The target is cytidine deaminase from Bacillota.

Target sequence: MDFSQLKALALSKVNPRRLSNHCHVASVACALETDTGNIYTGVCIDTACGMGFCAEHAAIAQMITKEESHIVRIVAVSTSGQIYPPCGRCREFMFQVDPKNLAAEIMISEEKIVELEELLPYRWEEKSSP

Starting minibinder sequence: AEREIIINQIAEVFKEFKNDQFQKQLEKFLEELKKSNLPPKQQINQVGKFNSSLLVQLELQKAKELTESQVKILQKRIVRLQQVILFLQDQVA

In silico complex, binder last:
Amino acid sequence: MDFSQLKALALSKVNPRRLSNHCHVASVACALETDTGNIYTGVCIDTACGMGFCAEHAAIAQMITKEESHIVRIVAVSTSGQIYPPCGRCREFMFQVDPKNLAAEIMISEEKIVELEELLPYRWEEKSSP
Amino acid sequence: AEREIIINQIAEVFKEFKNDQFQKQLEKFLEELKKSNLPPKQQINQVGKFNSSLLVQLELQKAKELTESQVKILQKRIVRLQQVILFLQDQVA
Repeated sequence: MDFSQLKALALSKVNPRRLSNHCHVASVACALETDTGNIYTGVCIDTACGMGFCAEHAAIAQMITKEESHIVRIVAVSTSGQIYPPCGRCREFMFQVDPKNLAAEIMISEEKIVELEELLPYRWEEKSSP
Repeated sequence: AEREIIINQIAEVFKEFKNDQFQKQLEKFLEELKKSNLPPKQQINQVGKFNSSLLVQLELQKAKELTESQVKILQKRIVRLQQVILFLQDQVA
């Protein structure tokens, strides 16, 4: 699947809504493709007290539930259709799920695709020599 | 009554999209929403899903059928509908 199609899948999951006074969801959505060609999607969860997580975490949780771990492509988008690069937590999470994900292609803008390793060149495990 | 309030608010947003390439889709969606028996919360969720489908269509069509200026205008209208959705969600919460 190319990134235009993957982005369209992510956009189809954007649906900002309030679940309660303390919980908003789906202002950002993510789509990822695995090495077997399966697609997983997720939406962000924003809560008081810091208990929420990014759309990437939700997509990865679904992937893991389906017993996969190897991401080849991933993109996240907002309500405006704007592409959002992964936050630092999501970069580390992808690596810790599977080291092969360092080669995962990440769409960071309309015009730029990079590998996870470019966004996470020094990992916590390598910093274990601090 | 809440159903009619929701439909009227969405209809007002349709006026902001006048002469938009999506106008026929908006009119069809509004008619289907009027005929539905959905509770108010579910009606608002359907509007959110419809707005997501406009984003998908815009993504797939932007390089083929639309100028950059038309894309920006439609993006602003999609964002406007999203603001109205959030407002309506507050009213039924």

All structures and binding outcomes described here were computed, and none was measured.

The first design changed binder Glu59 to Leu and Leu60 to Phe, and predicted affinity fell sharply. Both positions lie in the binder's third helix. Glu59 had formed a salt bridge with target Lys7 and rested against Leu11, while Leu60 lay against target Ala8. The variant had no reliable bound position, perhaps through loss of the charge pair or crowding by the ring.

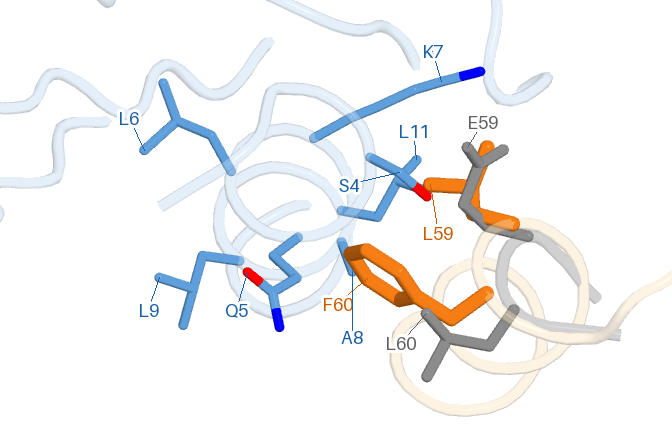
Glu59 to Leu and Leu60 to Phe overlaid on the earlier pose near target Lys7, Ala8 and Leu11, with old side chains gray, new ones orange and target residues blue. These views use one predicted model apiece and draw its polar contacts as dashes; the text goes by what most predictions agree on, which may be fewer bonds.

Binder Lys49 to Glu, Leu60 to Val and Leu86 to Ile were together strongly disfavored by the calculation. Lys49 had only grazed target Asn15, as had Leu86, in the fourth helix, target Pro16. No dependable complex emerged. Valine may reach Ala8 less well than leucine, but the three effects could not be separated.

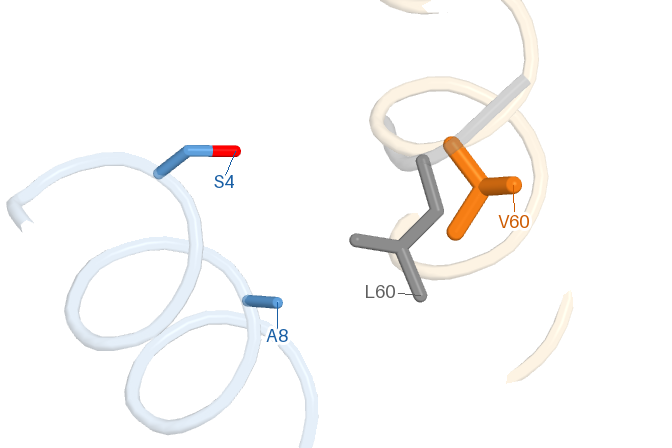
Leu60 to Val near target Ser4 and Ala8.

With binder Asn45 to Thr and Leu55 to Phe, computed binding went far down. In the third helix, Asn45 had hydrogen-bonded to target Asn15 and Leu55 had contacted target Leu11. The model could not place the variant with confidence; threonine may have been too short, or phenylalanine too bulky.

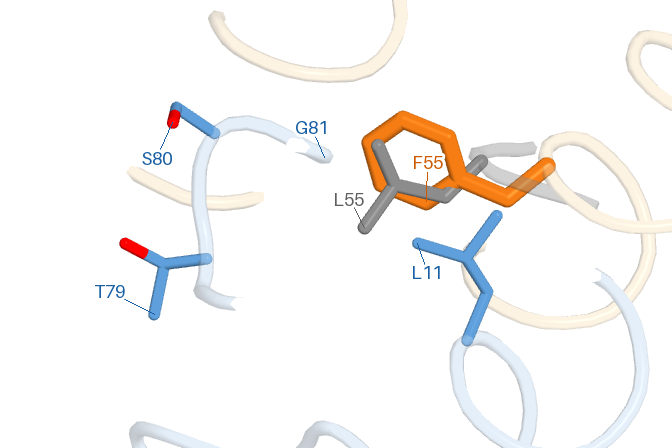
Leu55 to Phe near target Leu11, Thr79, Ser80 and Gly81.

Binder Gln89 to Trp was expected to enhance affinity. Like glutamine, this fourth-helix tryptophan hydrogen-bonded to the backbone of target Pro16 and lay against Arg17. The partners were unchanged, but the indole ring plausibly covered more surface while still offering a hydrogen-bond donor. This design became the parent sequence, the basis for further substitutions.

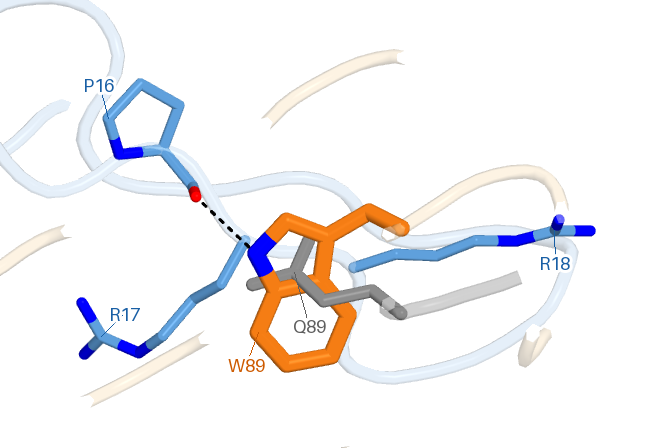
Gln89 to Trp beside target Pro16, Arg17 and Arg18.

A design combining binder Asn45 to Arg, Ser52 to Asn and Trp89 to Gln ranked far lower and had no well-defined binding mode. In the parent sequence, Asn45 bonded to target Asn15, and Ser52, also in the third helix, to the backbone of target Leu11 and Ser12. Since Gln89 had supported a complex before, the larger residues at 45 and 52 were the likelier cause.

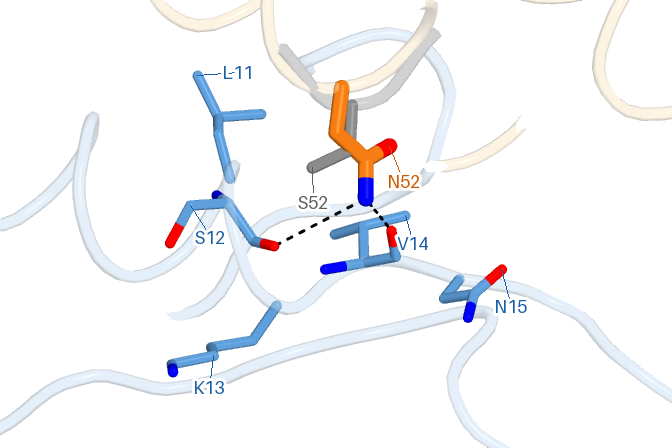
Ser52 to Asn near target Leu11 through Asn15.

Predicted affinity fell with binder Leu55 to Lys and Ala93 to Leu. Lys55 exchanged the nonpolar contact with target Leu11 for a hydrogen bond to the backbone of target Thr79. At the binder's tip, Leu93 kept the contact with target Arg18 and reached Ser20. Binder Asn45 gained a backbone hydrogen bond, but Lys62 lost its salt bridge to target Glu110 and Val79 left target Ser80. The new contacts apparently did not repay the losses.

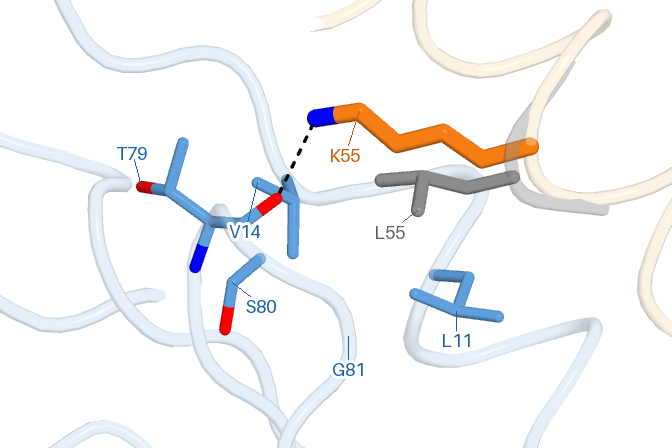
Leu55 to Lys near target Leu11, Val14 and Thr79.

The calculation favored binder Glu59 to Trp together with Gln82 to Thr. Glu59 had paired with target Lys7 but sat near the similarly charged Glu110. Trp59 spread across target Ser4, Lys7, Ala8, Leu11, Met107 and Glu110 and hydrogen-bonded to the Ser4 backbone. In the fourth helix, Thr82 kept glutamine's contact with target Thr79 but not with Pro16. Broader packing and relief of repulsion may have outweighed losing the salt bridges of both Glu59 and binder Lys62, although neither substitution was tried alone. Both entered the parent sequence.

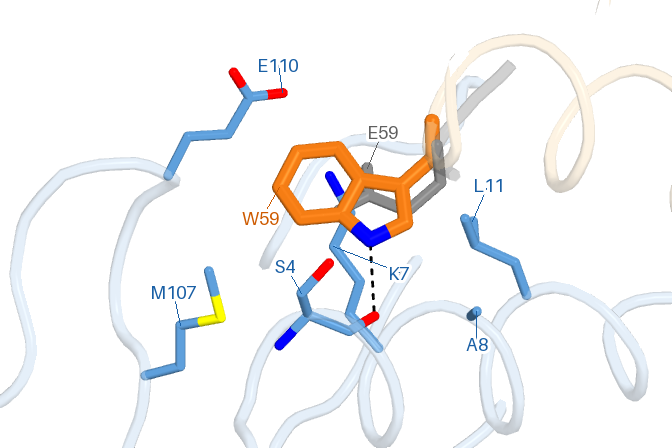
Glu59 to Trp among target Ser4, Lys7, Ala8, Leu11, Met107 and Glu110.

Binder Leu55 to Ile, Leu60 to Arg and Leu86 to Met were expected to reduce affinity greatly. The leucines had met target Leu11, Ala8 and Pro16, respectively, and the variant found no convincing placement. A charge facing Ala8, or isoleucine's branching close to the helix backbone, could have disturbed this nonpolar packing.

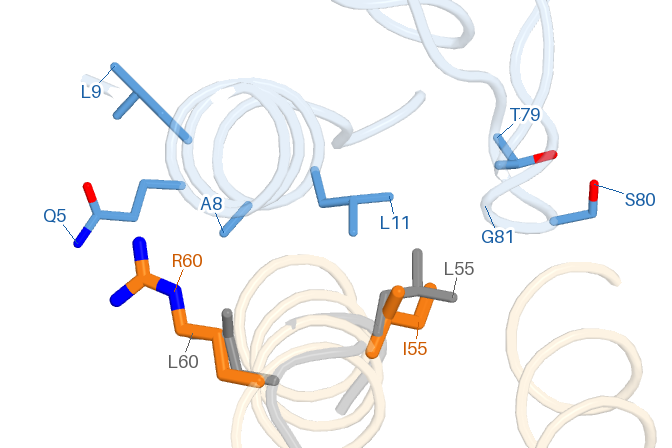
Leu55 to Ile and Leu60 to Arg overlaid on the earlier pose near target Ala8 and Leu11.

Computed binding went down with binder Leu60 to Phe, Leu86 to Phe and Ala93 to Asn. The rings still met target Ala8 and Pro16, and Asn93 added a hydrogen bond to the backbone of target Arg18. However, the binder shifted, and its Trp59 lost contact with target Met107. Phe60 was thus compatible with a complex, though the added bulk may have displaced the helices.

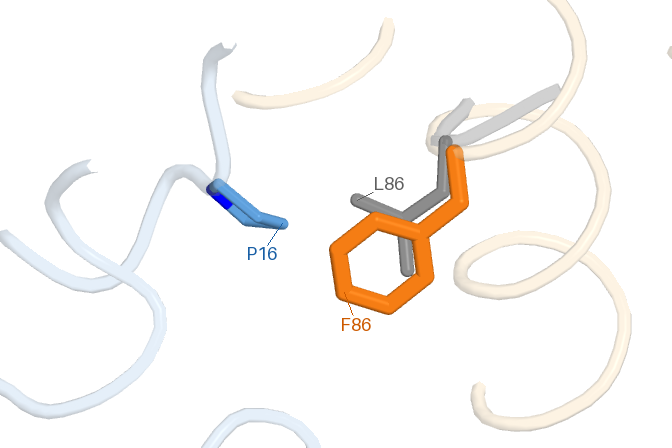
Leu86 to Phe beside target Pro16.

On its own, binder Val79 to Asp ranked far lower. This fourth-helix valine had rested against target Ser80, and with aspartate the bound arrangement became uncertain. Replacing a nonpolar contact with a charge that prefers water may have been costly in this parent sequence.

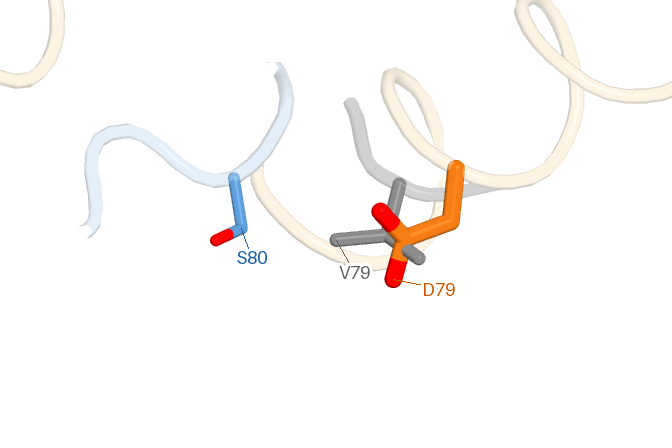
Val79 to Asp near target Ser80.

Pairing binder Val79 to Asp with Leu86 to Met also lowered predicted affinity steeply. Neither the former contact with target Ser80 nor that with Pro16 could be assessed, as no trustworthy complex formed. The flexible methionine did not rescue the aspartate.

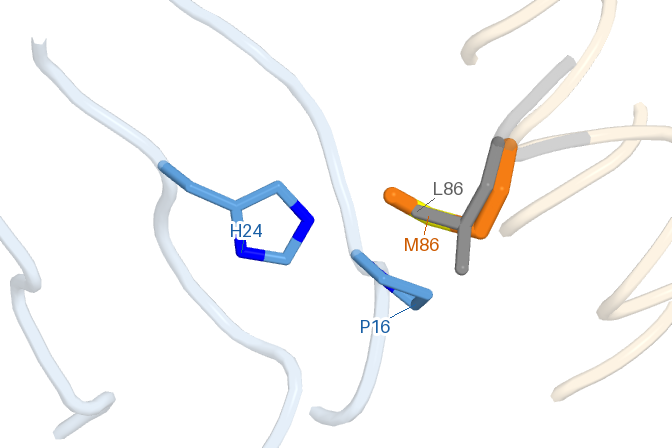
Leu86 to Met near target Pro16 and His24.

The combination of binder Leu26 to Ala, Val79 to Asp and Leu86 to Met ranked higher than the parent sequence. Asp79 only brushed target Ser80, while Met86 took over leucine's contact with Pro16. Binder Lys62 regained its salt bridge to target Glu110, and binder Gln75 hydrogen-bonded to the Ser80 backbone. Only Ala26 distinguished this design from the preceding one, yet this second-helix position made no lasting target contact with either side chain. The contacts did not explain its effect, which may have come through packing within the binder. All three substitutions were carried forward.

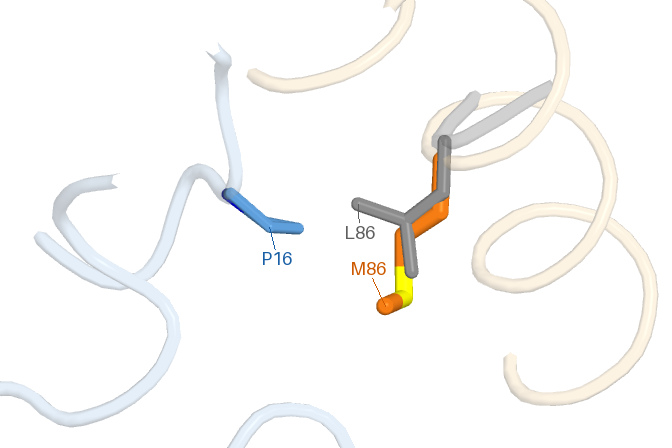
Leu86 to Met beside target Pro16.

Binder Ile78 to Phe was disfavored by the calculation. In the fourth helix, isoleucine had lightly touched target Thr79, whereas phenylalanine made no consistent target contact. Binder Leu55 also lost its hold on target Leu11, suggesting that the ring disturbed neighboring packing.

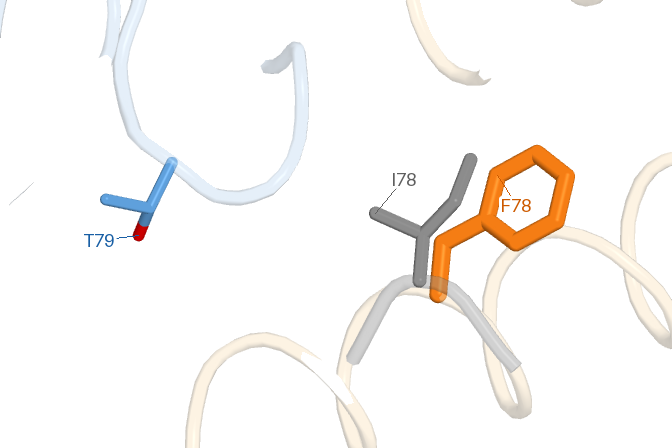
Ile78 to Phe near target Thr79.

Binder Gly48 to Leu, Ser52 to Lys and Leu55 to Ile sent computed binding far down, leaving no credible docking position. Along the third helix, Gly48 had skimmed target Val14 and Asn15, Ser52 had met Ser12, and Leu55 had covered Leu11 and Val14. Large side chains at 48 and 52 probably lacked room, though Ile55 may have contributed.

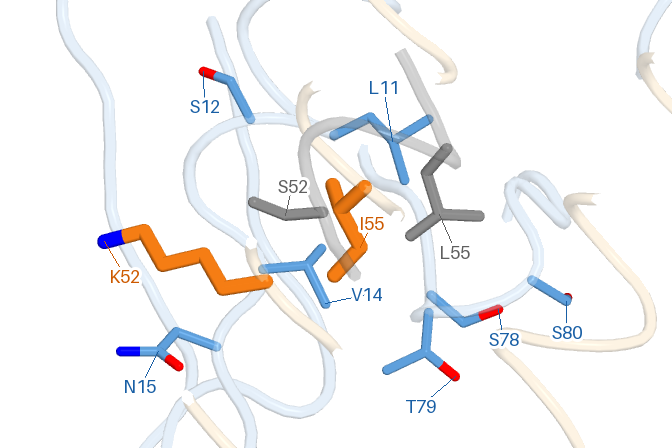
Leu55 to Ile and Ser52 to Lys near target Leu11, Ser12, Val14 and Asn15.

Binder Lys62 to Arg was expected to reduce affinity. Either side chain formed a salt bridge from the third helix to target Glu110, so the contacts offered no explanation for the difference.

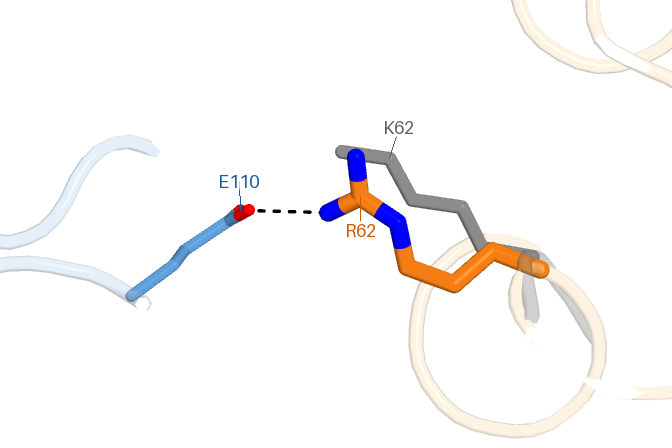
Lys62 to Arg beside target Glu110.

Predicted affinity dropped sharply with binder Gly48 to Ala. Glycine had made only glancing contact with target Val14 and Asn15, yet one added methyl group left the complex poorly defined. Alanine normally suits a helix better, so the likely problem was lack of space against this target loop.

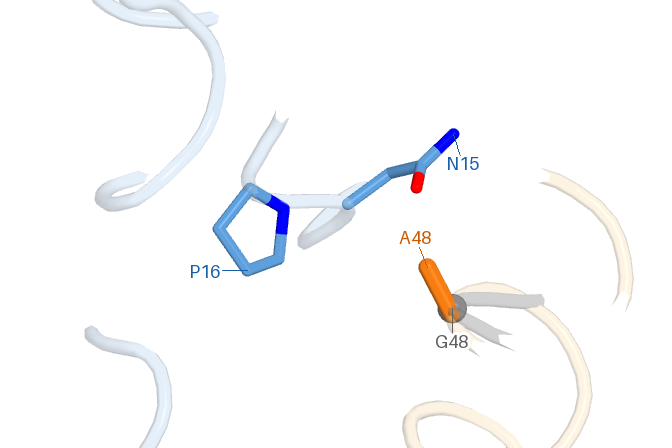
Gly48 to Ala near target Asn15 and Pro16.

The best design overall carried Leu26 to Ala, Glu59 to Trp, Val79 to Asp, Gln82 to Thr, Leu86 to Met and Gln89 to Trp. It ranked far higher than the starting sequence, with a confidently predicted interface.

Its sequence: AEREIIINQIAEVFKEFKNDQFQKQAEKFLEELKKSNLPPKQQINQVGKFNSSLLVQLWLQKAKELTESQVKILQKRIDRLTQVIMFLWDQVA

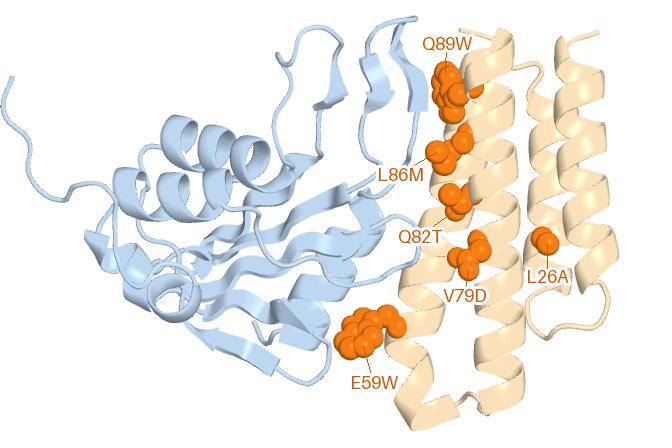
The final complex, with the target pale blue, the binder pale orange and side chains that differ from the start as orange spheres.

Against this target, the predictions favored a binder whose third helix presented nonpolar Leu55, Val56, Trp59 and Leu60 to the target helix bearing Ala8 and Leu11. Nearer the target's Val14 and Asn15, they favored glycine at binder position 48, with small Ser52 and hydrogen-bonding Asn45 retained. Lysine was preferred to arginine at binder position 62, opposite target Glu110.

On the binder's fourth helix, the favored arrangement placed Trp89 along target Pro16 to Arg18, Met86 against Pro16 and acidic Asp90 beside Arg18. Binder Thr82 met target Thr79, and Gln75 bonded to the backbone of target Ser80. The calculations argued against a side chain at binder position 48, a ring at 78, and Asp79 without Ala26. Designs replacing Asn45, Ser52, Leu55, Leu60 or Ala93 also ranked lower, although those substitutions always came in groups and their individual costs remained unknown.